# Side-chain replacements in a minibinder for a bacterial tRNA methyltransferase

The target was a bacterial tRNA (cytidine(34)-2'-O)-methyltransferase.

Target sequence: MNIVLIEPQIPQNTGNIARICAATGSPLHLVGKLGFKTDDKHLKRAGLDYWQYLDISYYDNFGNFERQVSGTGHFYFITTRGNKVYAEVSFKADDYLIFGSETSGLPETLRSRPGDCYLRIPMIEEARSLNLANSVGIVLYEALRQGGFVNCQPFP

Starting binder sequence: SEVERIKAKLKAAKERFKEAGPDDEQTVHTLNELIIEAVMRIALAAGQGMDEEARELYHALIDASQDYYDEFEAEWREEERRRAGQ

Predicted starting complex, target first:
């Protein structure tokens, strides 16, 4: 699975997501302006001590990302406004799970593109957003479960 | 049971995090590993039709992790405010 974070702002969230991506063999794509530097001490605190060993790609904006990955897999945008529950979708291994920033969510240009798929995580209370790292983990592991966890490492 | 084991570990790690704070790397690492394990177990339980176990793990995950993530968000927001006030 490919994990895409658009303009992630809080280094602890991205660090935890990178750790999940490393544990599951899931490529991580960071799109747009980050709220932190890649050598930030908060990334070290959140992730393993070897950020440089992770499969991480950087893109100036979503247009550049989309052009580089065109035709490789389906895009699924994870948003509180999604019209489909994430678990109702049959994911493929090369699909893209796309998440907005902690502060602004998805950019307006990406919120309702014709032909794109928008998924939500059901919540007991609508007023409180789920943390970005928890959201990524929940959707990613459902997608991996559907594929039988083929490339996952056992947890210690 | 495995669900009870994970719930107990998450609760203990949450309490240690409250005491040690965000700069204690070992406590942060321990809680992160348990959060990841809980997420995996939710997916496994749901896939095996064990909905009650998945629900219990989901609540335990949220209870253990929300204050943890809120702490780092608050830290980031305070630093952003300081930069803007310069």
């Amino acid at each position: 699975m490919n994990i895409v974070l658009i303009e992630p702002q809080i280094p602890q969230n991205t660090g935890n997501i990178a750790r999940i991506c490393a544990a599951t063999g899931s490529p991580l794509h960071l799109v747009g302006k980050l709220g932190f530097k890649t050598d930030d001490k908060h990334l070290k605190r959140a992730g393993l001590d070897y950020w440089q060993y992770l499969d991480i790609s950087y893109y100036d904006n979503f247009g550049n990302f989309e052009r580089q990955v065109s035709g490789t897999g389906h895009f699924y945008f994870i948003t509180t406004r999604g019209n489909k529950v994430y678990a109702e979708v049959s994911f493929k291994a090369d699909d893209y799970l796309i998440f907005g920033s902690e502060t602004s969510g998805l950019p307006e240009t990406l919120r309702s593109r014709p032909g794109d798929c928008y998924l939500r995580i059901p919540m007991i209370e609508e007023a409180r957003s789920l943390n970005l790292a928890n959201s990524v983990g929940i959707v990613l592991y459902e997608a991996l479960r559907q594929g039988g966890f083929v490339n996952c490492q056992p947890f210690p | 049971s495995e669900v009870e084991r994970i719930k107990a570990k998450l609760k203990a790690a949450k309490e240690r995090f409250k005491e040690a704070g965000p700069d204690d790397e070992q406590t942060v690492h321990t809680l992160n590993e348990l959060i990841i394990e809980a997420v995996m177990r939710i997916a496994l339980a749901a896939g095996q039709g064990m909905d009650e176990e998945a629900r219990e793990l989901y609540h335990a995950l949220i209870d253990a992790s929300q204050d943890y993530y809120d702490e780092f968000e608050a830290e980031w927001r305070e630093e952003e405010r300081r930069r803007a006030g310069q």

All structures and effects on binding described here were predicted by computation, and none was measured.

## Step 1: E79T

Here E79T kept predicted binding about level with the starting design. Binder E79, in helix 3, had only grazed target H42, and the shorter threonine made no lasting contact, so there was apparently little to lose. Elsewhere, binder H29 lost its hydrogen bond to target R19. The starting design was retained.

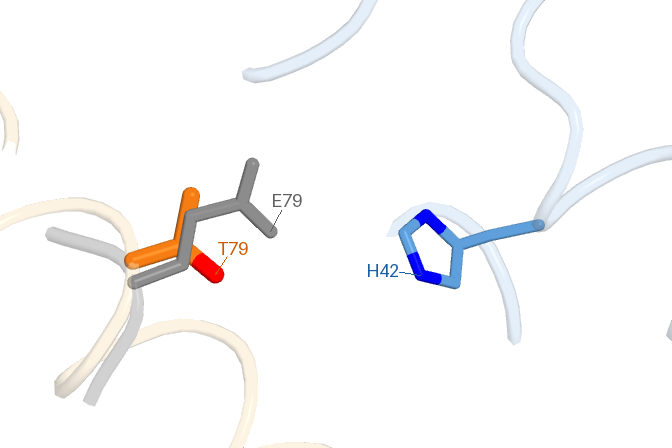
Binder replacement E79T beside target H42, with the old side chain in gray, the new one in orange and target residues in blue. Throughout, dashed lines are the polar contacts of just the one model drawn; a bond that most other predictions lack is treated as absent in the text.

## Step 2: M40A

M40A likely made the design a tighter binder. In helix 2, alanine packed against target Y141 and F155, as methionine had, while binder N32 lost a hydrogen bond to the backbone of target A46. The contacts did not explain the gain, although a methyl group may fit this aromatic surface more easily than a long, flexible chain. The variant became the best design so far.

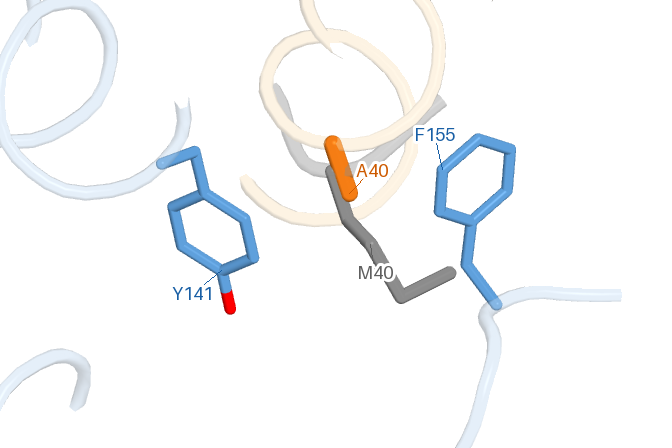
Binder replacement M40A with target Y141 and F155.

## Step 3: N32D, V39A and S65T

The net effect of N32D, V39A and S65T was to reduce predicted binding. Binder D32 exchanged the asparagine's hydrogen bond to target N16 for a salt bridge with target R19, and binder E33 lost its own bridge to that arginine. The new charge may therefore have merely displaced an existing one. Binder A39 no longer reached target I138, while T65 preserved the serine's hydrogen bond to target N134. The loss could not be assigned to one replacement, and the set was discarded.

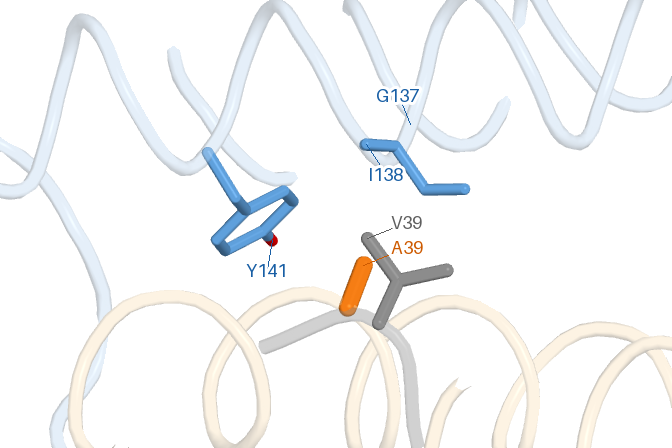
Binder replacement V39A with target G137, I138 and Y141.

## Step 4: N32D and F72M

Together, N32D and F72M weakened binding in the prediction. Both positions kept their partners: binder D32 hydrogen-bonded to target N16, and M72 lay against target Q12 and R45. Binder Q66 and D67 gained contacts around target R128, but binder W76 lost its hold on target T103 and the Q9 backbone. Suspicion fell on N32D, shared with the previous step, though it had not been isolated. Neither replacement was kept.

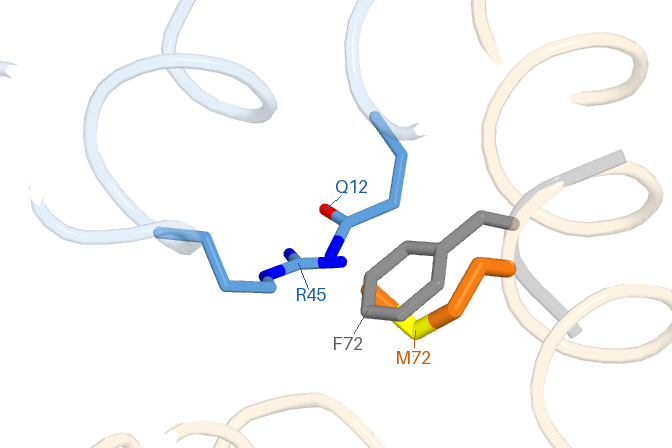
Binder replacement F72M with target Q12 and R45.

## Step 5: Y58R and S65T

Here Y58R and S65T raised predicted binding. In helix 3, Y58 had rested on target L130 and I138, whereas arginine touched only I138, presumably through its hydrocarbon stem. Binder T65 kept the hydrogen bond to target N134. New hydrogen bonds joined binder Y69 to target N134 and binder N32 to the target A46 backbone, which may account for the gain. Both replacements were carried forward, with their separate contributions unresolved.

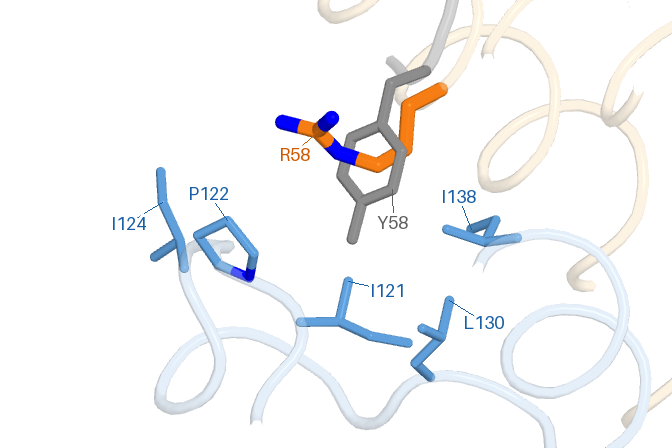
Binder replacement Y58R with target I121, P122, I124, L130 and I138.

## Step 6: V28D and V39I

V28D and V39I likely gave a looser binder than the best design so far. Binder D28 only brushed target R45 and formed no salt bridge. Binder V39 had sat against target G137, I138 and Y141, and isoleucine, despite being larger, lost I138. The hydrogen bonds from binder N32 to the target A46 backbone and from binder Y68 to target Q12 also disappeared. Extra bulk at 39 may have shifted the binder, but the aspartate could also have contributed. The pair was dropped.

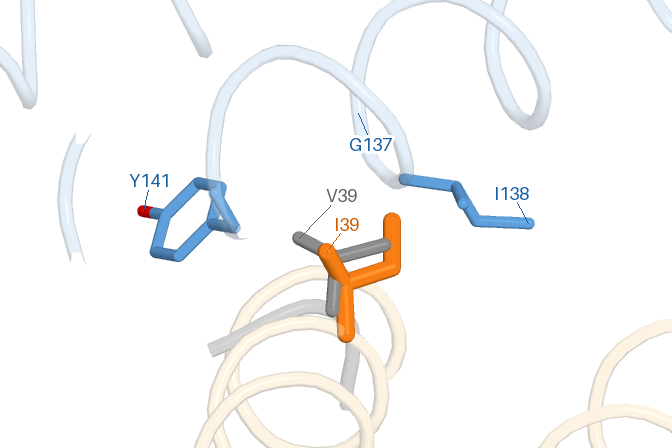
Binder replacement V39I with target G137, I138 and Y141.

## Step 7: V39A

On its own, V39A essentially left predicted binding as it was. Alanine stayed against target G137 and Y141 but gave up I138, while binder R55 came to rest on target I124. A smaller side chain thus seemed tolerable here, making V39A a less likely cause of the loss in step 3. Valine was retained.

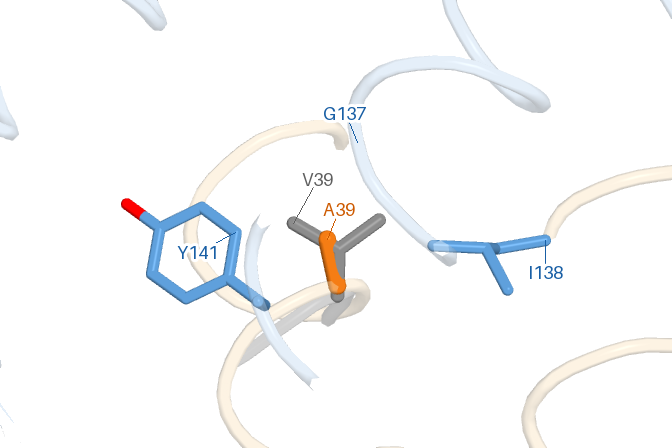
Binder replacement V39A with target G137, I138 and Y141.

## Step 8: F72M

F72M alone had no clear effect on computed binding. Methionine kept the contact with target Q12 but not with R45, and the binder lost the hydrogen bonds from N32 to the target A46 backbone and from Y68 to target Q12. An aromatic ring appeared dispensable at 72, which pointed further toward N32D as the liability in step 4. The replacement was not adopted.

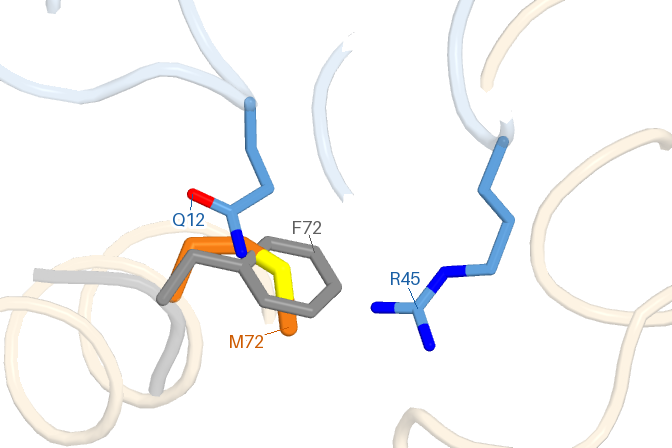
Binder replacement F72M with target Q12 and R45.

## Step 9: N32D, F72E and E75Y

Here N32D, F72E and E75Y lowered predicted binding sharply. Binder D32 still lay against target R19 but lacked the hydrogen bond to the target A46 backbone. Binder E72 touched target Q12 alone, and Y75 traded the glutamate's salt bridge with target R45 for packing on target H42. Binder Y68 and W76 also lost hydrogen bonds. Removing both the ring and the negative charge that had met R45 was a plausible contributor to the loss. All three were discarded.

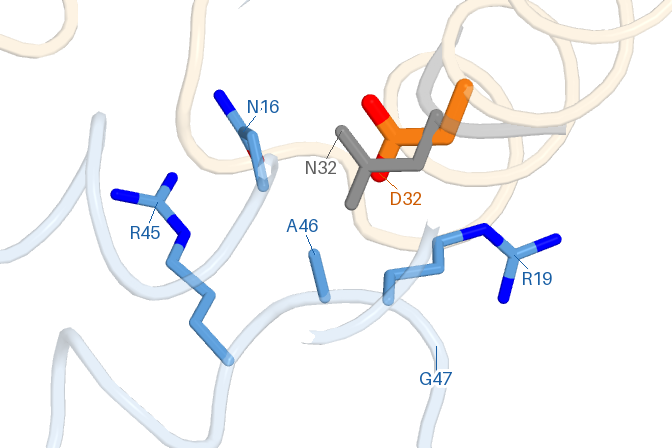
Binder replacement N32D with target N16, R19, R45, A46 and G47.

## Step 10: Y68R

Y68R likely made the design a much looser binder. The tyrosine had hydrogen-bonded to target Q12 and N16, whereas arginine found no stable partner, and binder F72 parted from target R45. Since the Q12 bond had been lost harmlessly in step 8, the cause more probably lay in losing the N16 bond or the ring, or in adding positive charge near R45. Tyrosine was retained.

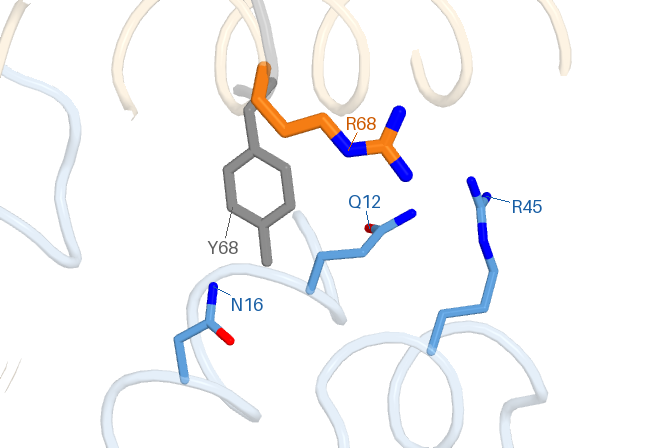
Binder replacement Y68R with target Q12, N16 and R45.

## Step 11: E79L

E79L left modelled binding basically unchanged. In the best design so far, binder E79 hydrogen-bonded to target H42, which leucine merely skimmed. As in step 1, this position near the end of helix 3 appeared to contribute little. Glutamate stayed in place.

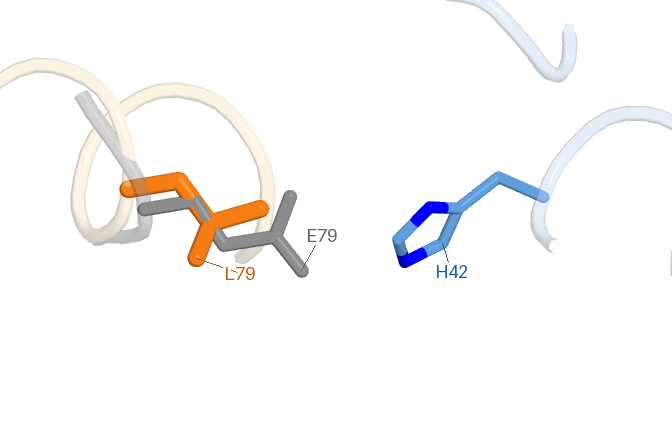
Binder replacement E79L with target H42.

## Step 12: A40M and G47A

The combined effect of A40M and G47A was to weaken predicted binding. The restored methionine reached target F149 in addition to Y141 and F155, and binder A47 packed against target R145, which glycine had scarcely touched. More contact therefore did not mean a better design. The result agreed with the preference for alanine in step 2, although the role of G47A remained unknown. Neither was kept.

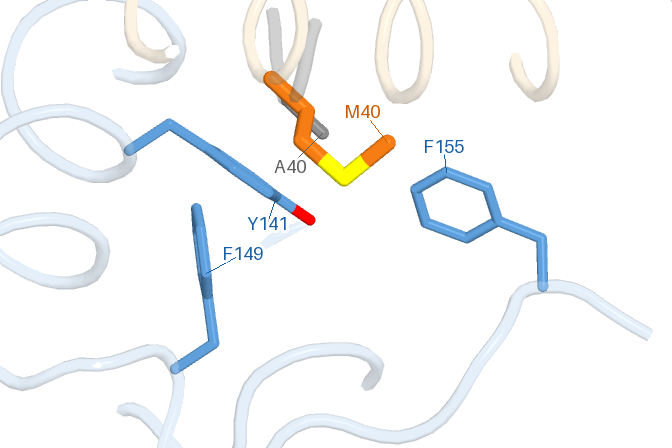
Binder replacement A40M with target Y141, F149 and F155.

## Step 13: L61Q, Y69F and E75A

Here L61Q, Y69F and E75A cut predicted binding severely, and the binder could not be placed reliably on the target. Previously, binder L61 had rested on target N134, Y69 had hydrogen-bonded to N134 while covering target N131 and A133, and E75 had paired with target R45. The set removed a nonpolar contact, a hydroxyl and a charge at once, so the cause could not be singled out. It was discarded.

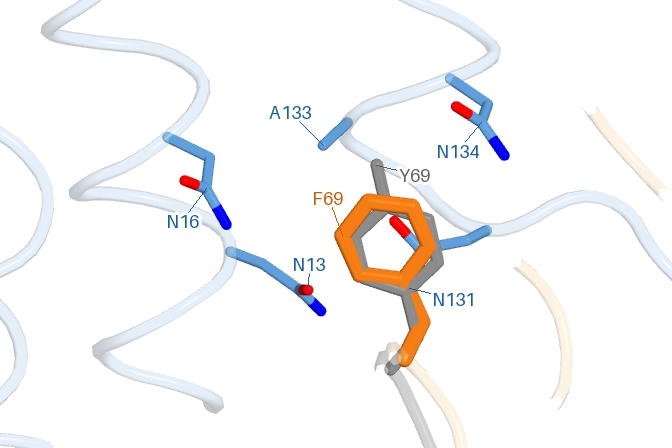
Binder replacement Y69F with target N13, N16, N131, A133 and N134.

## Step 14: E2R, Y69M and F72L

E2R, Y69M and F72L likely produced a tighter binder than the best design so far. Position 2, in helix 1, made no lasting target contact before or after. Binder M69 lay against target N131 and N134 without the tyrosine's hydrogen bond or its contact with A133, and L72 kept target Q12 but released R45. Along helix 2, binder V28 met target A46, H29 met target R19, and N32 moved its backbone hydrogen bond from target A46 to N16.

The smaller nonpolar side chains may have let the helices settle differently, outweighing lost polar contacts from binder E33 and Y68. All three replacements were carried forward.

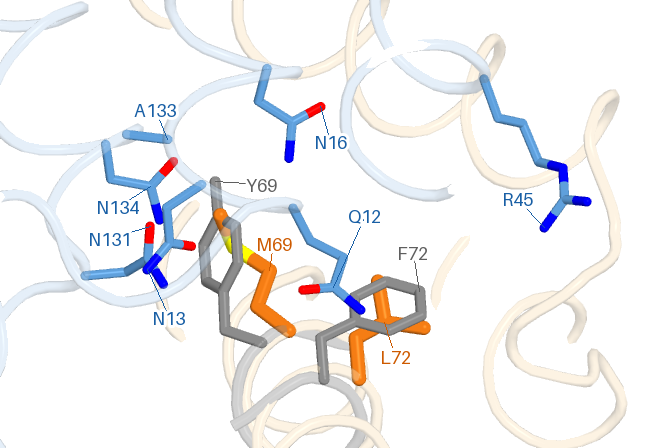
Binder replacements Y69M and F72L with target Q12, N13, N16, R45, N131, A133 and N134.

## Step 15: V39L

V39L greatly reduced predicted binding. Leucine touched the same target residues as valine, G137, I138 and Y141, but the helix 2 contacts just gained by binder V28, H29 and N32 vanished. New hydrogen bonds from binder E73 to target N13 and N131 did not compensate. With alanine tolerated and isoleucine part of a weaker design, the likely explanation was a tight space over G137, where a larger side chain pushed the helix away. Valine was retained.

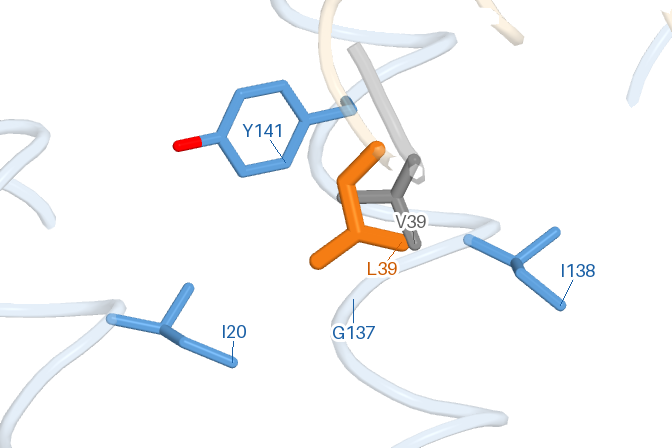
Binder replacement V39L with target I20, G137, I138 and Y141.

## Step 16: V28L, H59F and W76Y

Taken together, V28L, H59F and W76Y strengthened computed binding. Binder L28 packed against target R45, where valine had met A46, and F59 lost the histidine's contact with target I124. Binder Y76 kept the tryptophan's contacts with target P11 and H42, gave up I10 and F36, and hydrogen-bonded to the target G35 backbone. A ring bearing a hydroxyl may suit this partly polar site, though no replacement was tested alone. The variant became the best design so far.

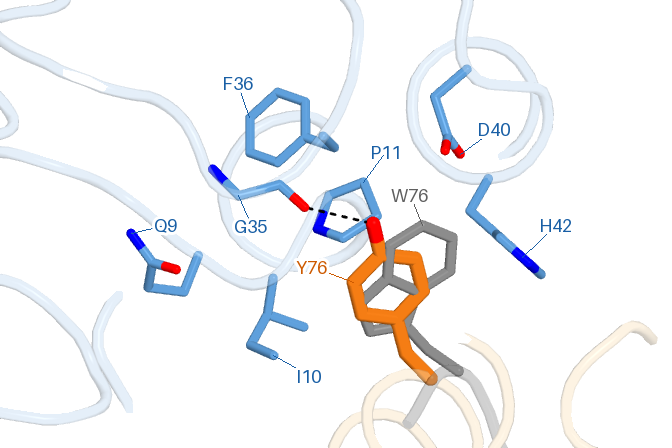
Binder replacement W76Y with target Q9, I10, P11, G35, F36, D40 and H42.

## Step 17: L28K, V39T and R77Y

Here L28K, V39T and R77Y lowered predicted binding drastically, leaving no trustworthy model of the complex. Lysine put a positive charge where binder L28 had met target R45, and threonine brought a hydroxyl to the nonpolar site at target G137, I138 and Y141. Tyrosine displaced binder R77, which had packed on target I10 and hydrogen-bonded to target T103. Any of these could have been responsible, and none was kept.

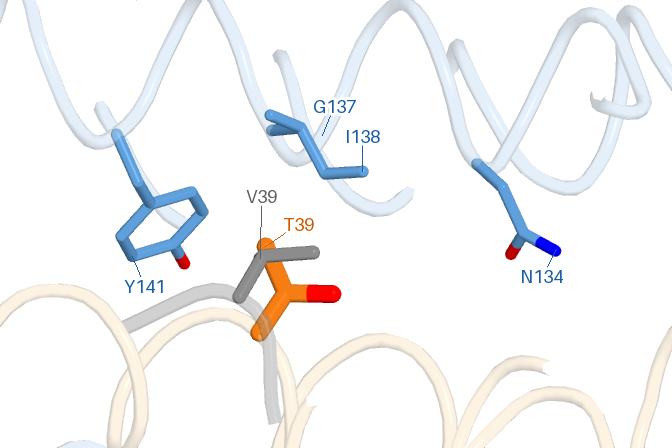
Binder replacement V39T with target N134, G137, I138 and Y141.

## Step 18: A40D, R58S and Y76F

A40D, R58S and Y76F likely made a far looser binder, again without a reliable bound position. Aspartate introduced charge where binder A40 had faced target Y141 and F155. Serine was probably too short to reach target I138 as R58 had, and phenylalanine lacked the hydroxyl needed for the bond to the target G35 backbone. These effects could not be separated, and the set was discarded.

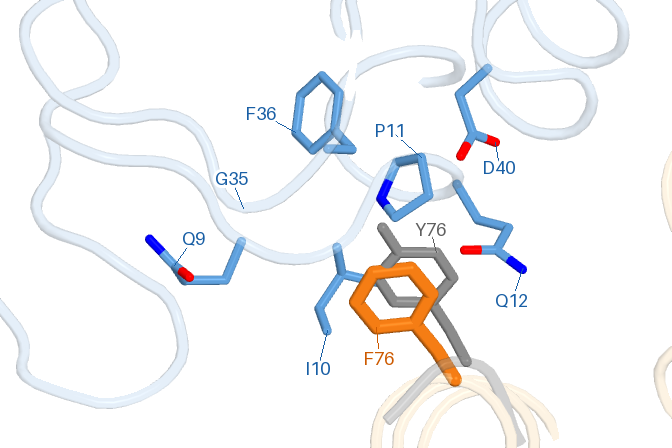
Binder replacement Y76F with target Q9, I10, P11, Q12, G35, F36 and D40.

## The final design and the target's preferences

The best design overall came from step 16 and carried E2R, V28L, M40A, Y58R, H59F, S65T, Y69M, F72L and W76Y. It was predicted to bind far better than the starting design, with a confidently modelled interface.

Final binder sequence: SRVERIKAKLKAAKERFKEAGPDDEQTLHTLNELIIEAVARIALAAGQGMDEEARELRFALIDATQDYMDELEAEYREEERRRAGQ

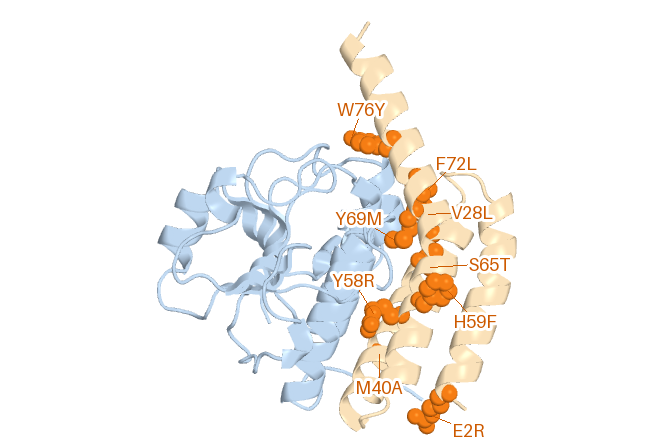
The final complex, with the target in pale blue, the binder in pale orange and side chains that differ from the start as orange spheres.

On binder helix 2, the predictions favored small nonpolar side chains against target G137, I138, Y141 and F155: valine or alanine at 39, and alanine at 40. These were the preferences best supported by single replacements. The final design also placed binder L28 on target R45 and kept N32 hydrogen-bonded to target N16 and R19.

On helix 3, the predictions favored keeping Y68, although it was not among the final contacts. Combined replacements supported binder R58 against target I138, T65 bonded to target N134, medium-sized nonpolar residues at 69 and 72 against target N131, N134 and Q12, and Y76 bonded to the target G35 backbone. Binder D23 paired with target R45, and binder D67 and D70 with target R128, but these salt bridges were never tested directly. Position 79 was tolerant.

The predictions argued most clearly against leucine at 39, methionine at 40 and arginine at 68. Aspartate at 32, charge at 28, 40 or 72, isoleucine or threonine at 39, and loss of E75 occurred only in weaker designs, but always with other replacements, so the case against them was less certain.